# Nanobody substitutions against a Microvirus nonstructural protein

The target, a nonstructural protein from Microvirus sp.: MKLKVFSIYDAKMGTYQQPFCAQTIGQATRLFDDLVNDQNTGPNKHPEDYTLFEIGSFEDEKGYFESMNTPHSLCLALELHRASKTQ

The starting nanobody, numbered sequentially along the chain: QVQLVESGGGLVQAGGSLRLSCAASGYTLGDLNVGWFRQAPGKEREGVAAMNVRSDYILYADSVKGRFTISRDKGKNTVYLQMDSLKPEDTATYYCAATEHLGARAPKVHWGQGTQVTVSS

Here is the predicted structure of the unmutated complex.
Amino acid sequence: MKLKVFSIYDAKMGTYQQPFCAQTIGQATRLFDDLVNDQNTGPNKHPEDYTLFEIGSFEDEKGYFESMNTPHSLCLALELHRASKTQ
Amino acid sequence: QVQLVESGGGLVQAGGSLRLSCAASGYTLGDLNVGWFRQAPGKEREGVAAMNVRSDYILYADSVKGRFTISRDKGKNTVYLQMDSLKPEDTATYYCAATEHLGARAPKVHWGQGTQVTVSS
Repeated sequence: MKLKVFSIYDAKMGTYQQPFCAQTIGQATRLFDDLVNDQNTGPNKHPEDYTLFEIGSFEDEKGYFESMNTPHSLCLALELHRASKTQ
Repeated sequence: QVQLVESGGGLVQAGGSLRLSCAASGYTLGDLNVGWFRQAPGKEREGVAAMNVRSDYILYADSVKGRFTISRDKGKNTVYLQMDSLKPEDTATYYCAATEHLGARAPKVHWGQGTQVTVSS
């Protein structure tokens, strides 16, 4: 099976963070949403600086990665950033 | 260039409803991730609702779940925020934002001018 490979781009550092796998873009977006709304993270504190990208695939039976020709921008942290609580 | 214009704000009694509209010109919203934000005086701007077109992900702030509904009309190039069961705490300036994912690195956020929503007791 090919899993999709994602990374979070930090525009302030100019770097892609350590990649992770998920089966779908929706699963990756949910994980990113949780991170963006966790008070102790860069995406929470600086939501205009972090972007979720799809960067390739991982074949889990044969154990190899494939890169996309161009990383595909999916979601800016600001799009998911919400108030942490109400009264 | 993308230009966003909000409308539908106003004064309403608690328990009432409003529908905000965000009309886009210069670009098709169907290709953009779109959201609603709000800012009350003296408070930080906060995300209220958003749509992600690539993942079909729709989110709501906990404070508005079950009361607010984001939707779009692709034929009219417009995004809506239906606000039901309004509370005084919902009083704020409401902003539409659209995020254009340009190239590999540099998403561009387009903001509307804002529309005032005031909910009286």

All structures and binding effects described here are predicted by computation, not measured.

1. The first design changes the nanobody's serine 55 to arginine and leucine 59 to glycine. In CDR2, Ser55 rests against the target's Ile25, and Leu59 against its Leu80 and Arg82. By the model, the result is less likely to bind, and it has no reliable placement on the target. Crowding at 55 or lost nonpolar contact at 59 could be responsible. The starting sequence remains the working design.

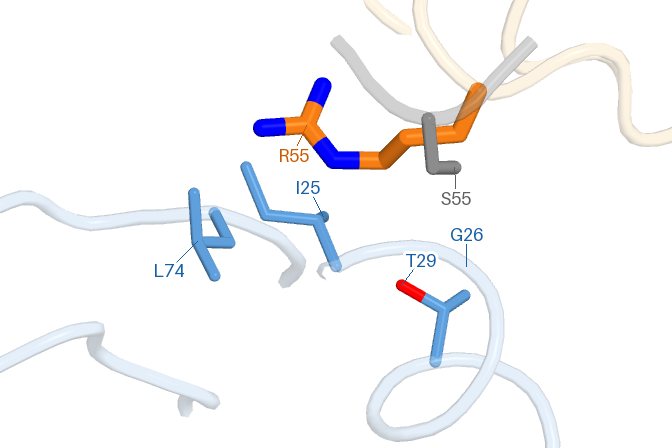
Serine 55 to arginine near target Ile25, Thr29 and Leu74, with the old side chain gray, the new one orange and the target's residues blue. Here and below, any dashes link polar atoms that lie close in one sampled model; only those that persist from model to model count as bonds in the text.

2. Also in CDR2, asparagine 52 to aspartate is paired with tyrosine 57 to phenylalanine. Asn52 hydrogen-bonds to the backbone of target Leu74. Tyr57 lies against target Thr29, Arg30, Asp33 and Leu80, and hydrogen-bonds to Asp33. Predicted binding becomes far less likely, and the pair is dropped. No dependable complex emerges, perhaps because each substitution removes a hydrogen-bond donor.

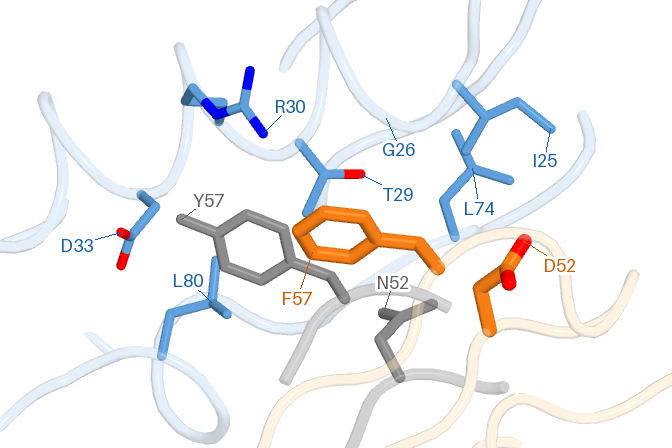
Tyrosine 57 to phenylalanine and asparagine 52 to aspartate, with target Thr29, Arg30, Asp33, Leu74 and Leu80.

3. Tyrosine 57 to histidine comes with threonine 99 to glutamate. Tyr57 holds the target helix around Asp33, while Thr99 in CDR3 touches target Leu76 and hydrogen-bonds to Glu79. The model finds this design much less likely to bind, and it is set aside. Its position is uncertain. Glutamate may repel Glu79, and histidine may be too short to replace tyrosine.

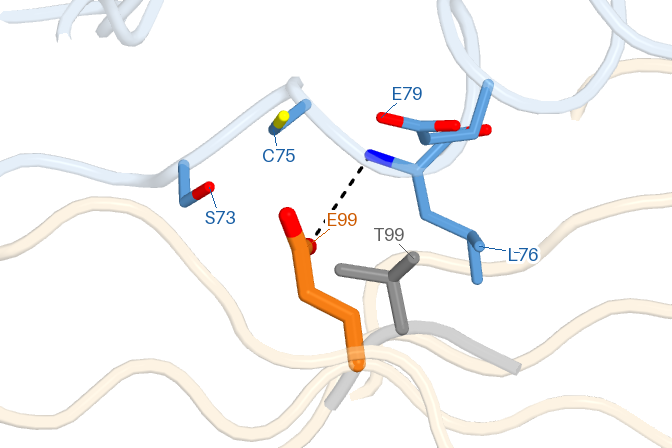
Threonine 99 to glutamate near target Ser73, Cys75, Leu76 and Glu79.

4. Tyrosine 57 to phenylalanine returns, now with glycine 103 to leucine. The tyrosine bonds to target Asp33, whereas Gly103 in CDR3 only grazes target Ser73. Binding is far less likely by the model, which cannot settle on a complex, and neither substitution is kept. The missing hydroxyl is shared with design 2, although leucine could also restrict a loop that needs glycine's flexibility.

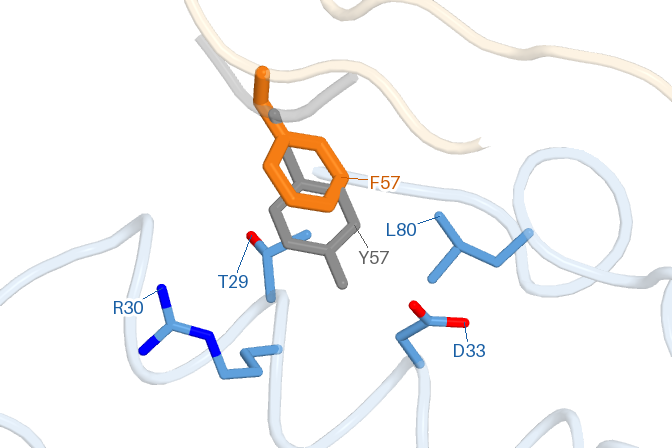
Tyrosine 57 to phenylalanine, laid onto the earlier design's pose, with target Thr29, Arg30, Asp33 and Leu80.

5. A single substitution in CDR1 takes asparagine 33 to arginine. Asn33 hydrogen-bonds to the target's Leu74 backbone and to Glu79. The predicted chance of binding falls sharply, so asparagine stays. The variant finds no convincing fit. Although arginine's charge complements Glu79, its length probably does not suit a site so close to the target backbone.

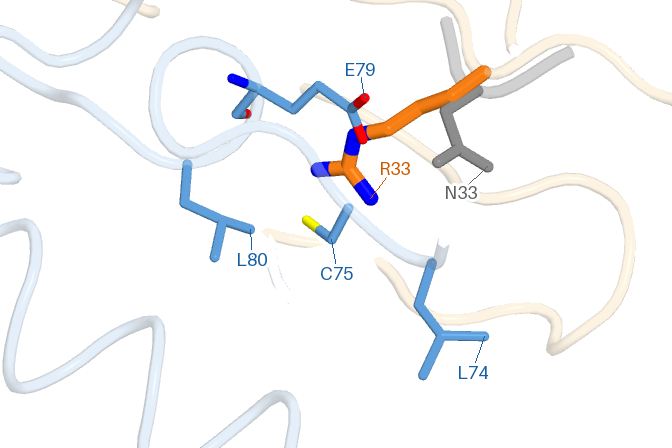
Asparagine 33 to arginine, laid onto the earlier design's pose, with target Leu74, Cys75, Glu79 and Leu80.

6. This design combines leucine 59 to arginine with arginine 105 to proline. Leu59 contacts target Leu80 and Arg82, and Arg105 in CDR3 brushes target Phe53. By the model, it is about as likely to bind as the working design, which stands. Arg59 forms a salt bridge with target Asp33 but comes near the like-charged Arg30. Pro105 meets target Tyr9, and the backbone of nanobody Tyr60 bonds to Arg82. These gains may be offset by repulsion and the loss of leucine's packing.

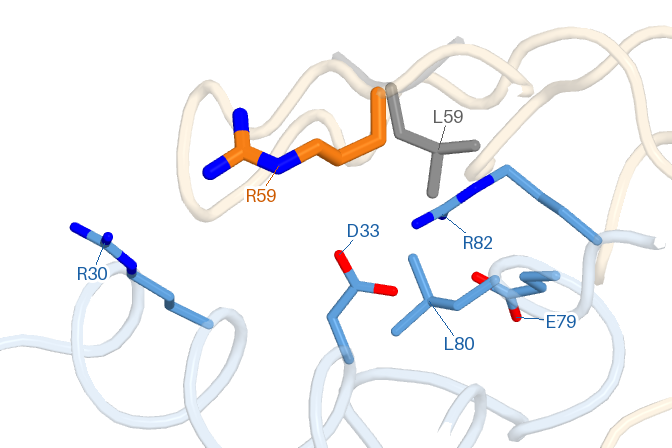
Leucine 59 to arginine among target Arg30, Asp33, Leu80 and Arg82.

7. Tyrosine 57 to serine accompanies histidine 101 to serine. Tyr57 spans target Thr29, Arg30, Asp33 and Leu80. His101 in CDR3 touches target Cys75 and hydrogen-bonds to Ser73 and Glu79. The design is modelled as far less likely to bind and is discarded. No trustworthy arrangement appears. Serine retains a hydroxyl at 57 but probably cannot reach Asp33, and the effect at 101 cannot be separated.

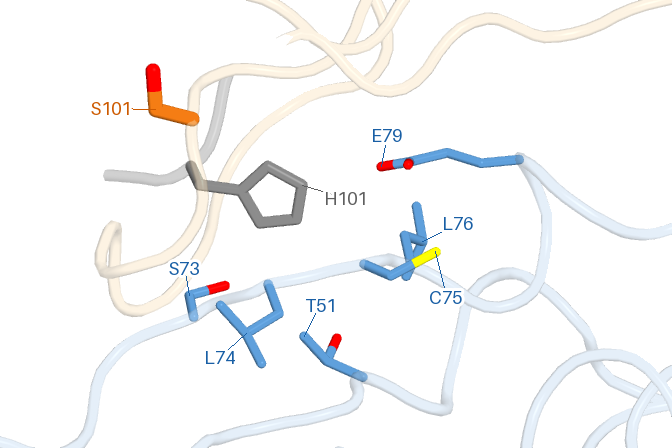
Histidine 101 to serine, laid onto the earlier design's pose, with target Ser73, Cys75 and Glu79.

8. The next substitutions are asparagine 52 to leucine and arginine 54 to lysine, both in CDR2. Asn52 hydrogen-bonds to the target's Leu74 backbone, and Arg54 to its His72. The model rates the pair more likely to bind, and it becomes the working design. Leu52 nestles against target Cys75, Glu79 and Leu80, and Lys54 against Leu74, while nanobody Thr99 loses touch with Leu76. Covering this largely nonpolar patch plausibly outweighs the lost hydrogen bonds, though neither substitution can be credited alone.

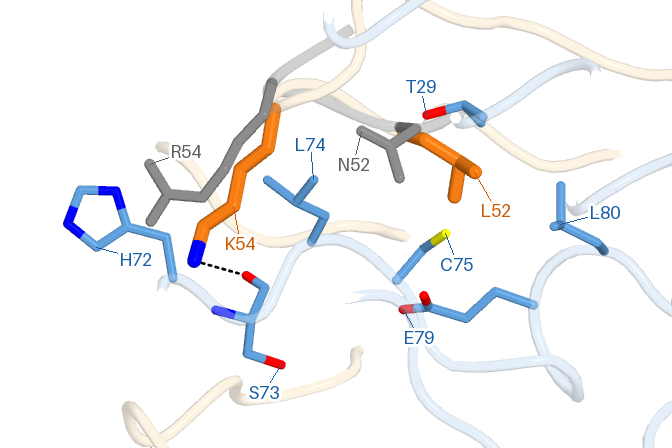
Asparagine 52 to leucine and arginine 54 to lysine, with target His72, Leu74, Cys75, Glu79 and Leu80.

9. Tyrosine 57 to aspartate is joined by threonine 99 to alanine. The original residues hydrogen-bond to target Asp33 and Glu79, respectively. Binding becomes much less likely in the prediction, and both are retained. With no reliable structure, the explanation is tentative: aspartate would face the like-charged Asp33, and alanine has no hydroxyl to offer Glu79.

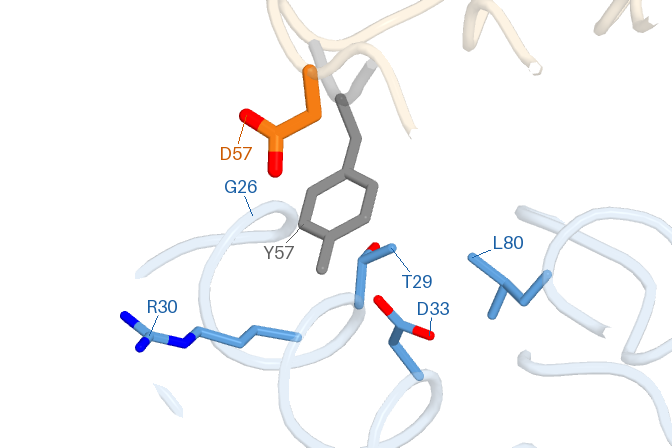
Tyrosine 57 to aspartate, laid onto the earlier design's pose, with target Thr29, Arg30, Asp33 and Leu80.

10. In CDR3, valine 109 to isoleucine alters a residue that lightly touches target Leu76 and Leu78. The modelled likelihood of binding is essentially unchanged, and valine stays. Isoleucine sits more firmly against Leu78, but one extra methylene apparently adds little here.

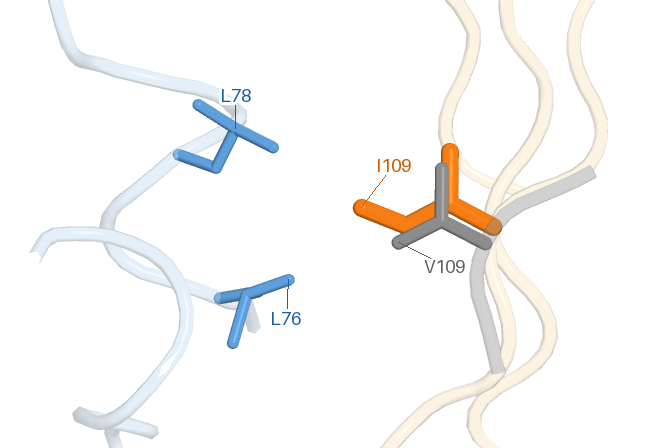
Valine 109 to isoleucine beside target Leu76 and Leu78.

11. Asparagine 33 to tyrosine is made together with lysine 54 to isoleucine. Asn33 bonds to the target's Leu74 backbone and Glu79, and Lys54 leans on Leu74. This design is less likely to bind, by the model, and is not adopted. Tyr33 touches Glu79 without the hydrogen bonds, and Ile54 only skims target His72 and Leu74. Nanobody Val109 gains contact with Leu78, but Leu52 leaves Glu79 and Tyr57 leaves Arg30. The lost bonds and looser CDR2 fit may both contribute.

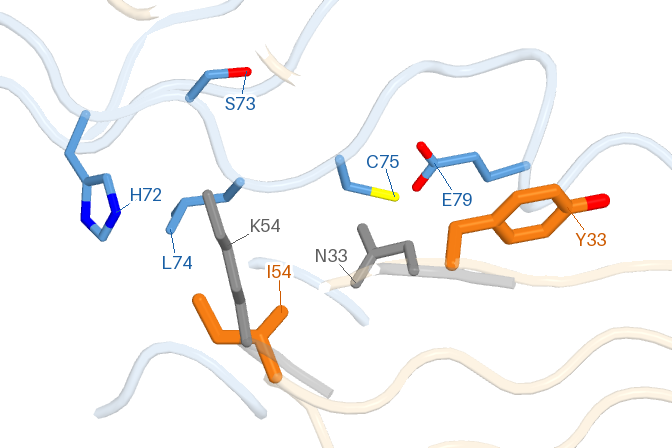
Asparagine 33 to tyrosine and lysine 54 to isoleucine, with target His72, Leu74 and Glu79.

12. Alanine 106 to proline changes a CDR3 residue with no consistent contact to the target. By the model, the variant is more likely to bind, and it takes over as the working design. Proline makes no regular contact either, so contacts do not explain the gain. Its ring may stiffen the loop in a useful shape.

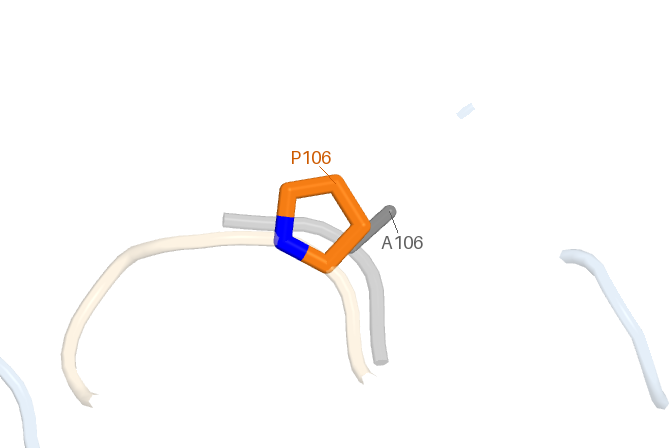
Alanine 106 to proline, with no target residue close enough to be drawn.

13. Tyrosine 57 to lysine and leucine 59 to glutamine replace residues that share contact with target Leu80, the tyrosine also bonding to Asp33. The model makes binding far less likely, so the working design is unchanged. The complex is poorly defined. Lysine could pair with Asp33, but it might repel target Arg30, and both substitutions reduce the nonpolar surface offered to Leu80.

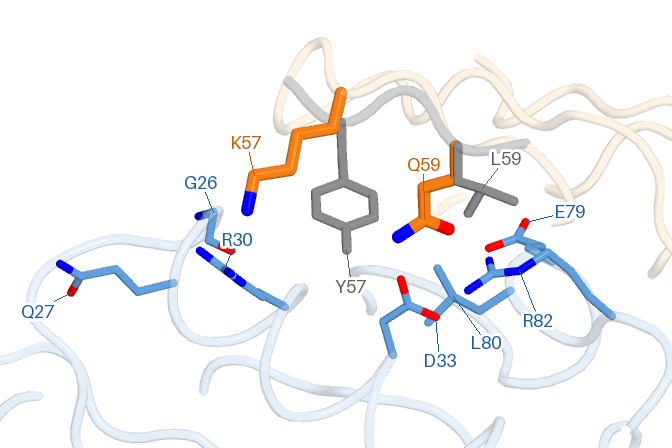
Tyrosine 57 to lysine and leucine 59 to glutamine, laid onto the earlier design's pose, with target Arg30, Asp33, Leu80 and Arg82.

14. Leucine 52 to tyrosine is tested alone. The leucine fits against target Cys75, Glu79 and Leu80. A much lower likelihood of binding is predicted, and leucine is kept. The model cannot place the variant securely, which suggests that a space accepting asparagine or leucine is too tight for an aromatic ring.

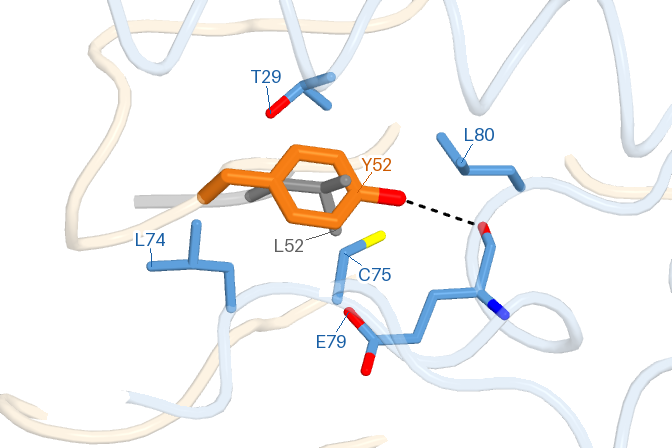
Leucine 52 to tyrosine near target Cys75, Glu79 and Leu80.

15. Leucine 29 to isoleucine is combined with histidine 101 to proline. Leu29 in CDR1 makes no sustained target contact, while His101 bonds to target Ser73 and Glu79 and touches Cys75 and Leu76. The combination is more likely to bind, according to the model, and becomes the working design. Ile29 stays clear of the target, and Pro101 rests on target Leu74. Nanobody Lys54 moves from Leu74 to join Ser55 against Ile25, and Leu102 meets His72. Asn33 loses its bond to Glu79, and Leu52 its contact there. Proline may shape CDR3 to follow the target strand, but isoleucine could contribute indirectly.

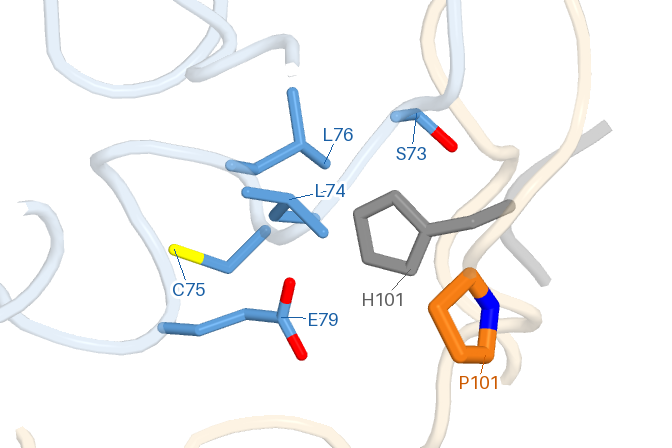
Histidine 101 to proline near target Ser73, Leu74, Cys75, Leu76 and Glu79.

16. Asparagine 33 to tryptophan is paired with proline 101 to leucine. Both original residues meet target Leu74, Asn33 through a hydrogen bond to its backbone. Predicted binding is far less likely, and the pair is rejected. No clear binding mode remains. Tryptophan may be too bulky, like the other replacements at 33, and leucine removes proline's constraint on the loop.

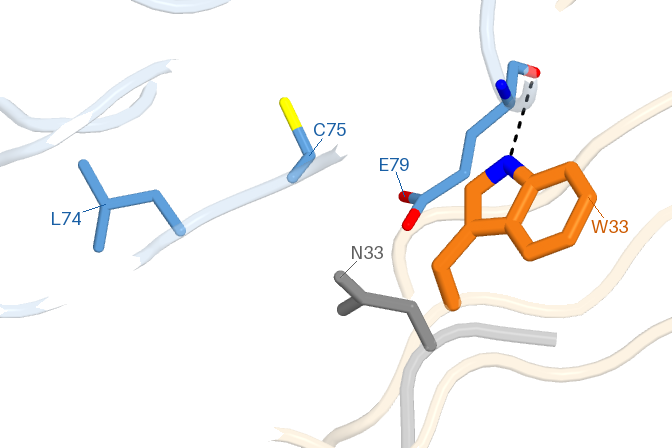
Asparagine 33 to tryptophan near target Leu74, Cys75 and Glu79.

17. Serine 55 to valine replaces a small residue lying against target Ile25 and Thr29. The model judges the design much less likely to bind, so serine remains. Valine keeps those contacts and adds target Leu74, and nanobody Asn33 and Leu52 regain Glu79. However, Leu52 leaves Cys75, Lys54 leaves Ile25, and Leu102 loses its backbone pairing with target Ser73. The branched side chain seems to push the partners out of register.

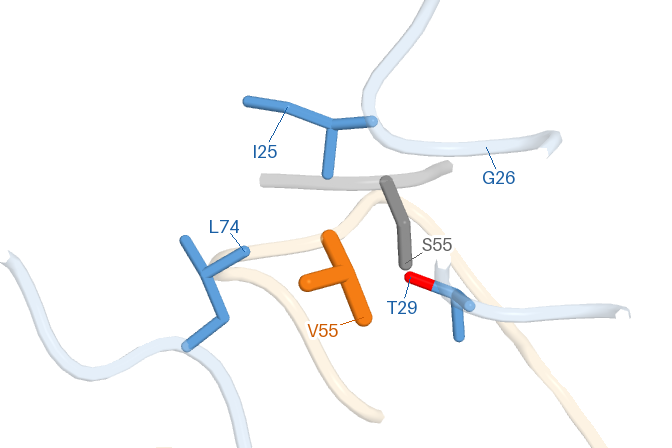
Serine 55 to valine among target Ile25, Gly26, Thr29 and Leu74.

18. Glycine 103 to histidine comes with alanine 104 to phenylalanine in CDR3. Gly103 now pairs backbone to backbone with target Ser73, and Ala104 grazes target Tyr16, Phe53, Thr70 and Pro71. By the model, binding is far less likely, and neither is carried forward. His103 touches target Thr70 and His72, while Phe104 covers Asn69 to Pro71 and bonds to the Pro71 backbone. Other contacts form too, but position 103 loses its Ser73 bonds, and nanobody Ser55, Leu102 and Pro106 lose Thr29, His72 and Phe53, respectively. The larger residues probably pull the loop from a better seating.

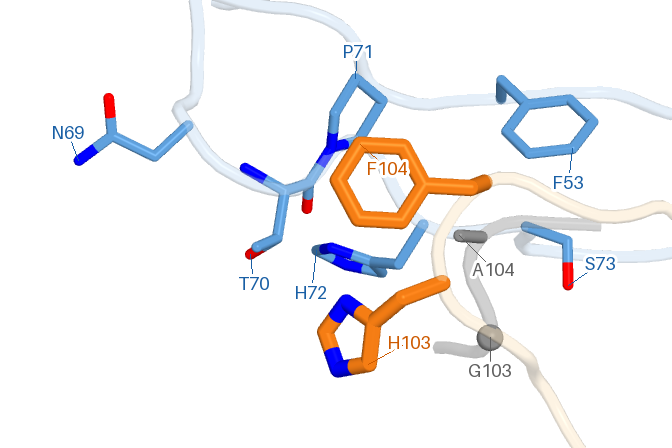
Glycine 103 to histidine and alanine 104 to phenylalanine, with target Phe53 and Asn69 through Ser73.

19. Leucine 102 to methionine alters a CDR3 residue that rests on target His72 and bonds through its backbone to Ser73. The design is neither more nor less likely to bind, by the model, and leucine stays. Methionine reproduces these contacts, as is reasonable for a similarly sized side chain on an unchanged backbone.

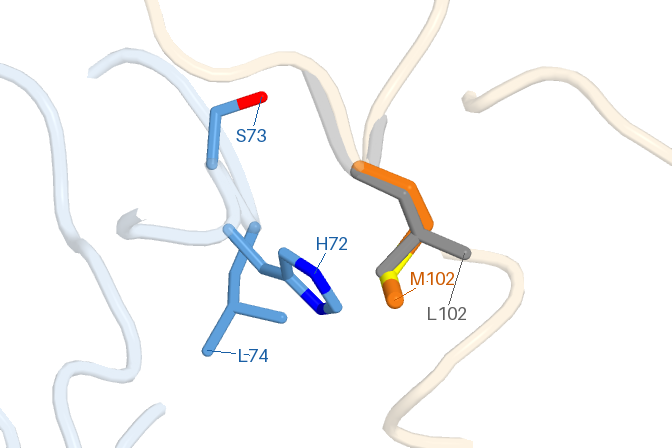
Leucine 102 to methionine beside target His72, Ser73 and Leu74.

The best overall is design 15, which carries leucine 29 to isoleucine, asparagine 52 to leucine, arginine 54 to lysine, histidine 101 to proline and alanine 106 to proline. The model finds it far more likely to bind than the starting nanobody, with moderate confidence in the interface.

Its sequence is: QVQLVESGGGLVQAGGSLRLSCAASGYTIGDLNVGWFRQAPGKEREGVAAMLVKSDYILYADSVKGRFTISRDKGKNTVYLQMDSLKPEDTATYYCAATEPLGARPPKVHWGQGTQVTVSS

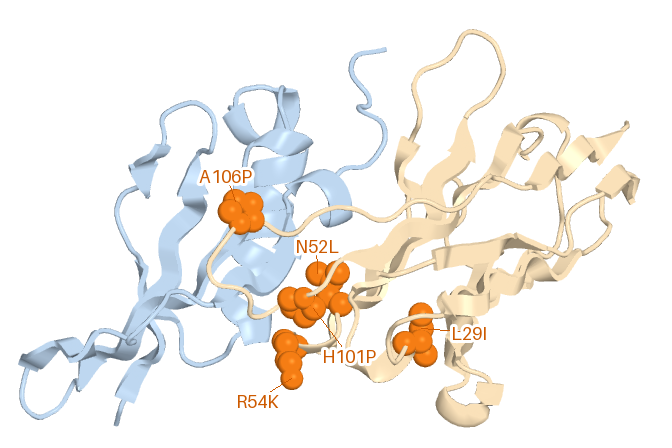
The final complex, with the target pale blue, the nanobody pale orange and the side chains that differ from the start as orange spheres.

Along the target's strand from His72 to Leu76, the predictions favor a close-fitting nanobody. Asn33 bonds to the Leu74 backbone, and a medium-sized aliphatic residue at 52 meets Cys75. In CDR3, leucine or methionine at 102 and glycine at 103 pair through their backbones with Ser73. Prolines suit 101 and 106, and in the final complex the latter reaches target Tyr9, Thr51 and Phe53. Thr99 supplies a hydroxyl to target Glu79.

On the target's helix from Ile25 to Asp33, the predictions favor a small residue at nanobody position 55, lysine at 54 and tyrosine at 57, whose ring and hydroxyl provide both packing and a bond to Asp33. Every design lacking Tyr57 is far less likely to bind by the model, although each carries a second substitution. Leu59 covers target Leu80 and Arg82, with arginine tolerated in one pairing. The predictions disfavor bulky residues at 33 and 52, branching at 55 and joint enlargement of 103 and 104. New contacts appear to help little when they displace the backbone pairing with Ser73.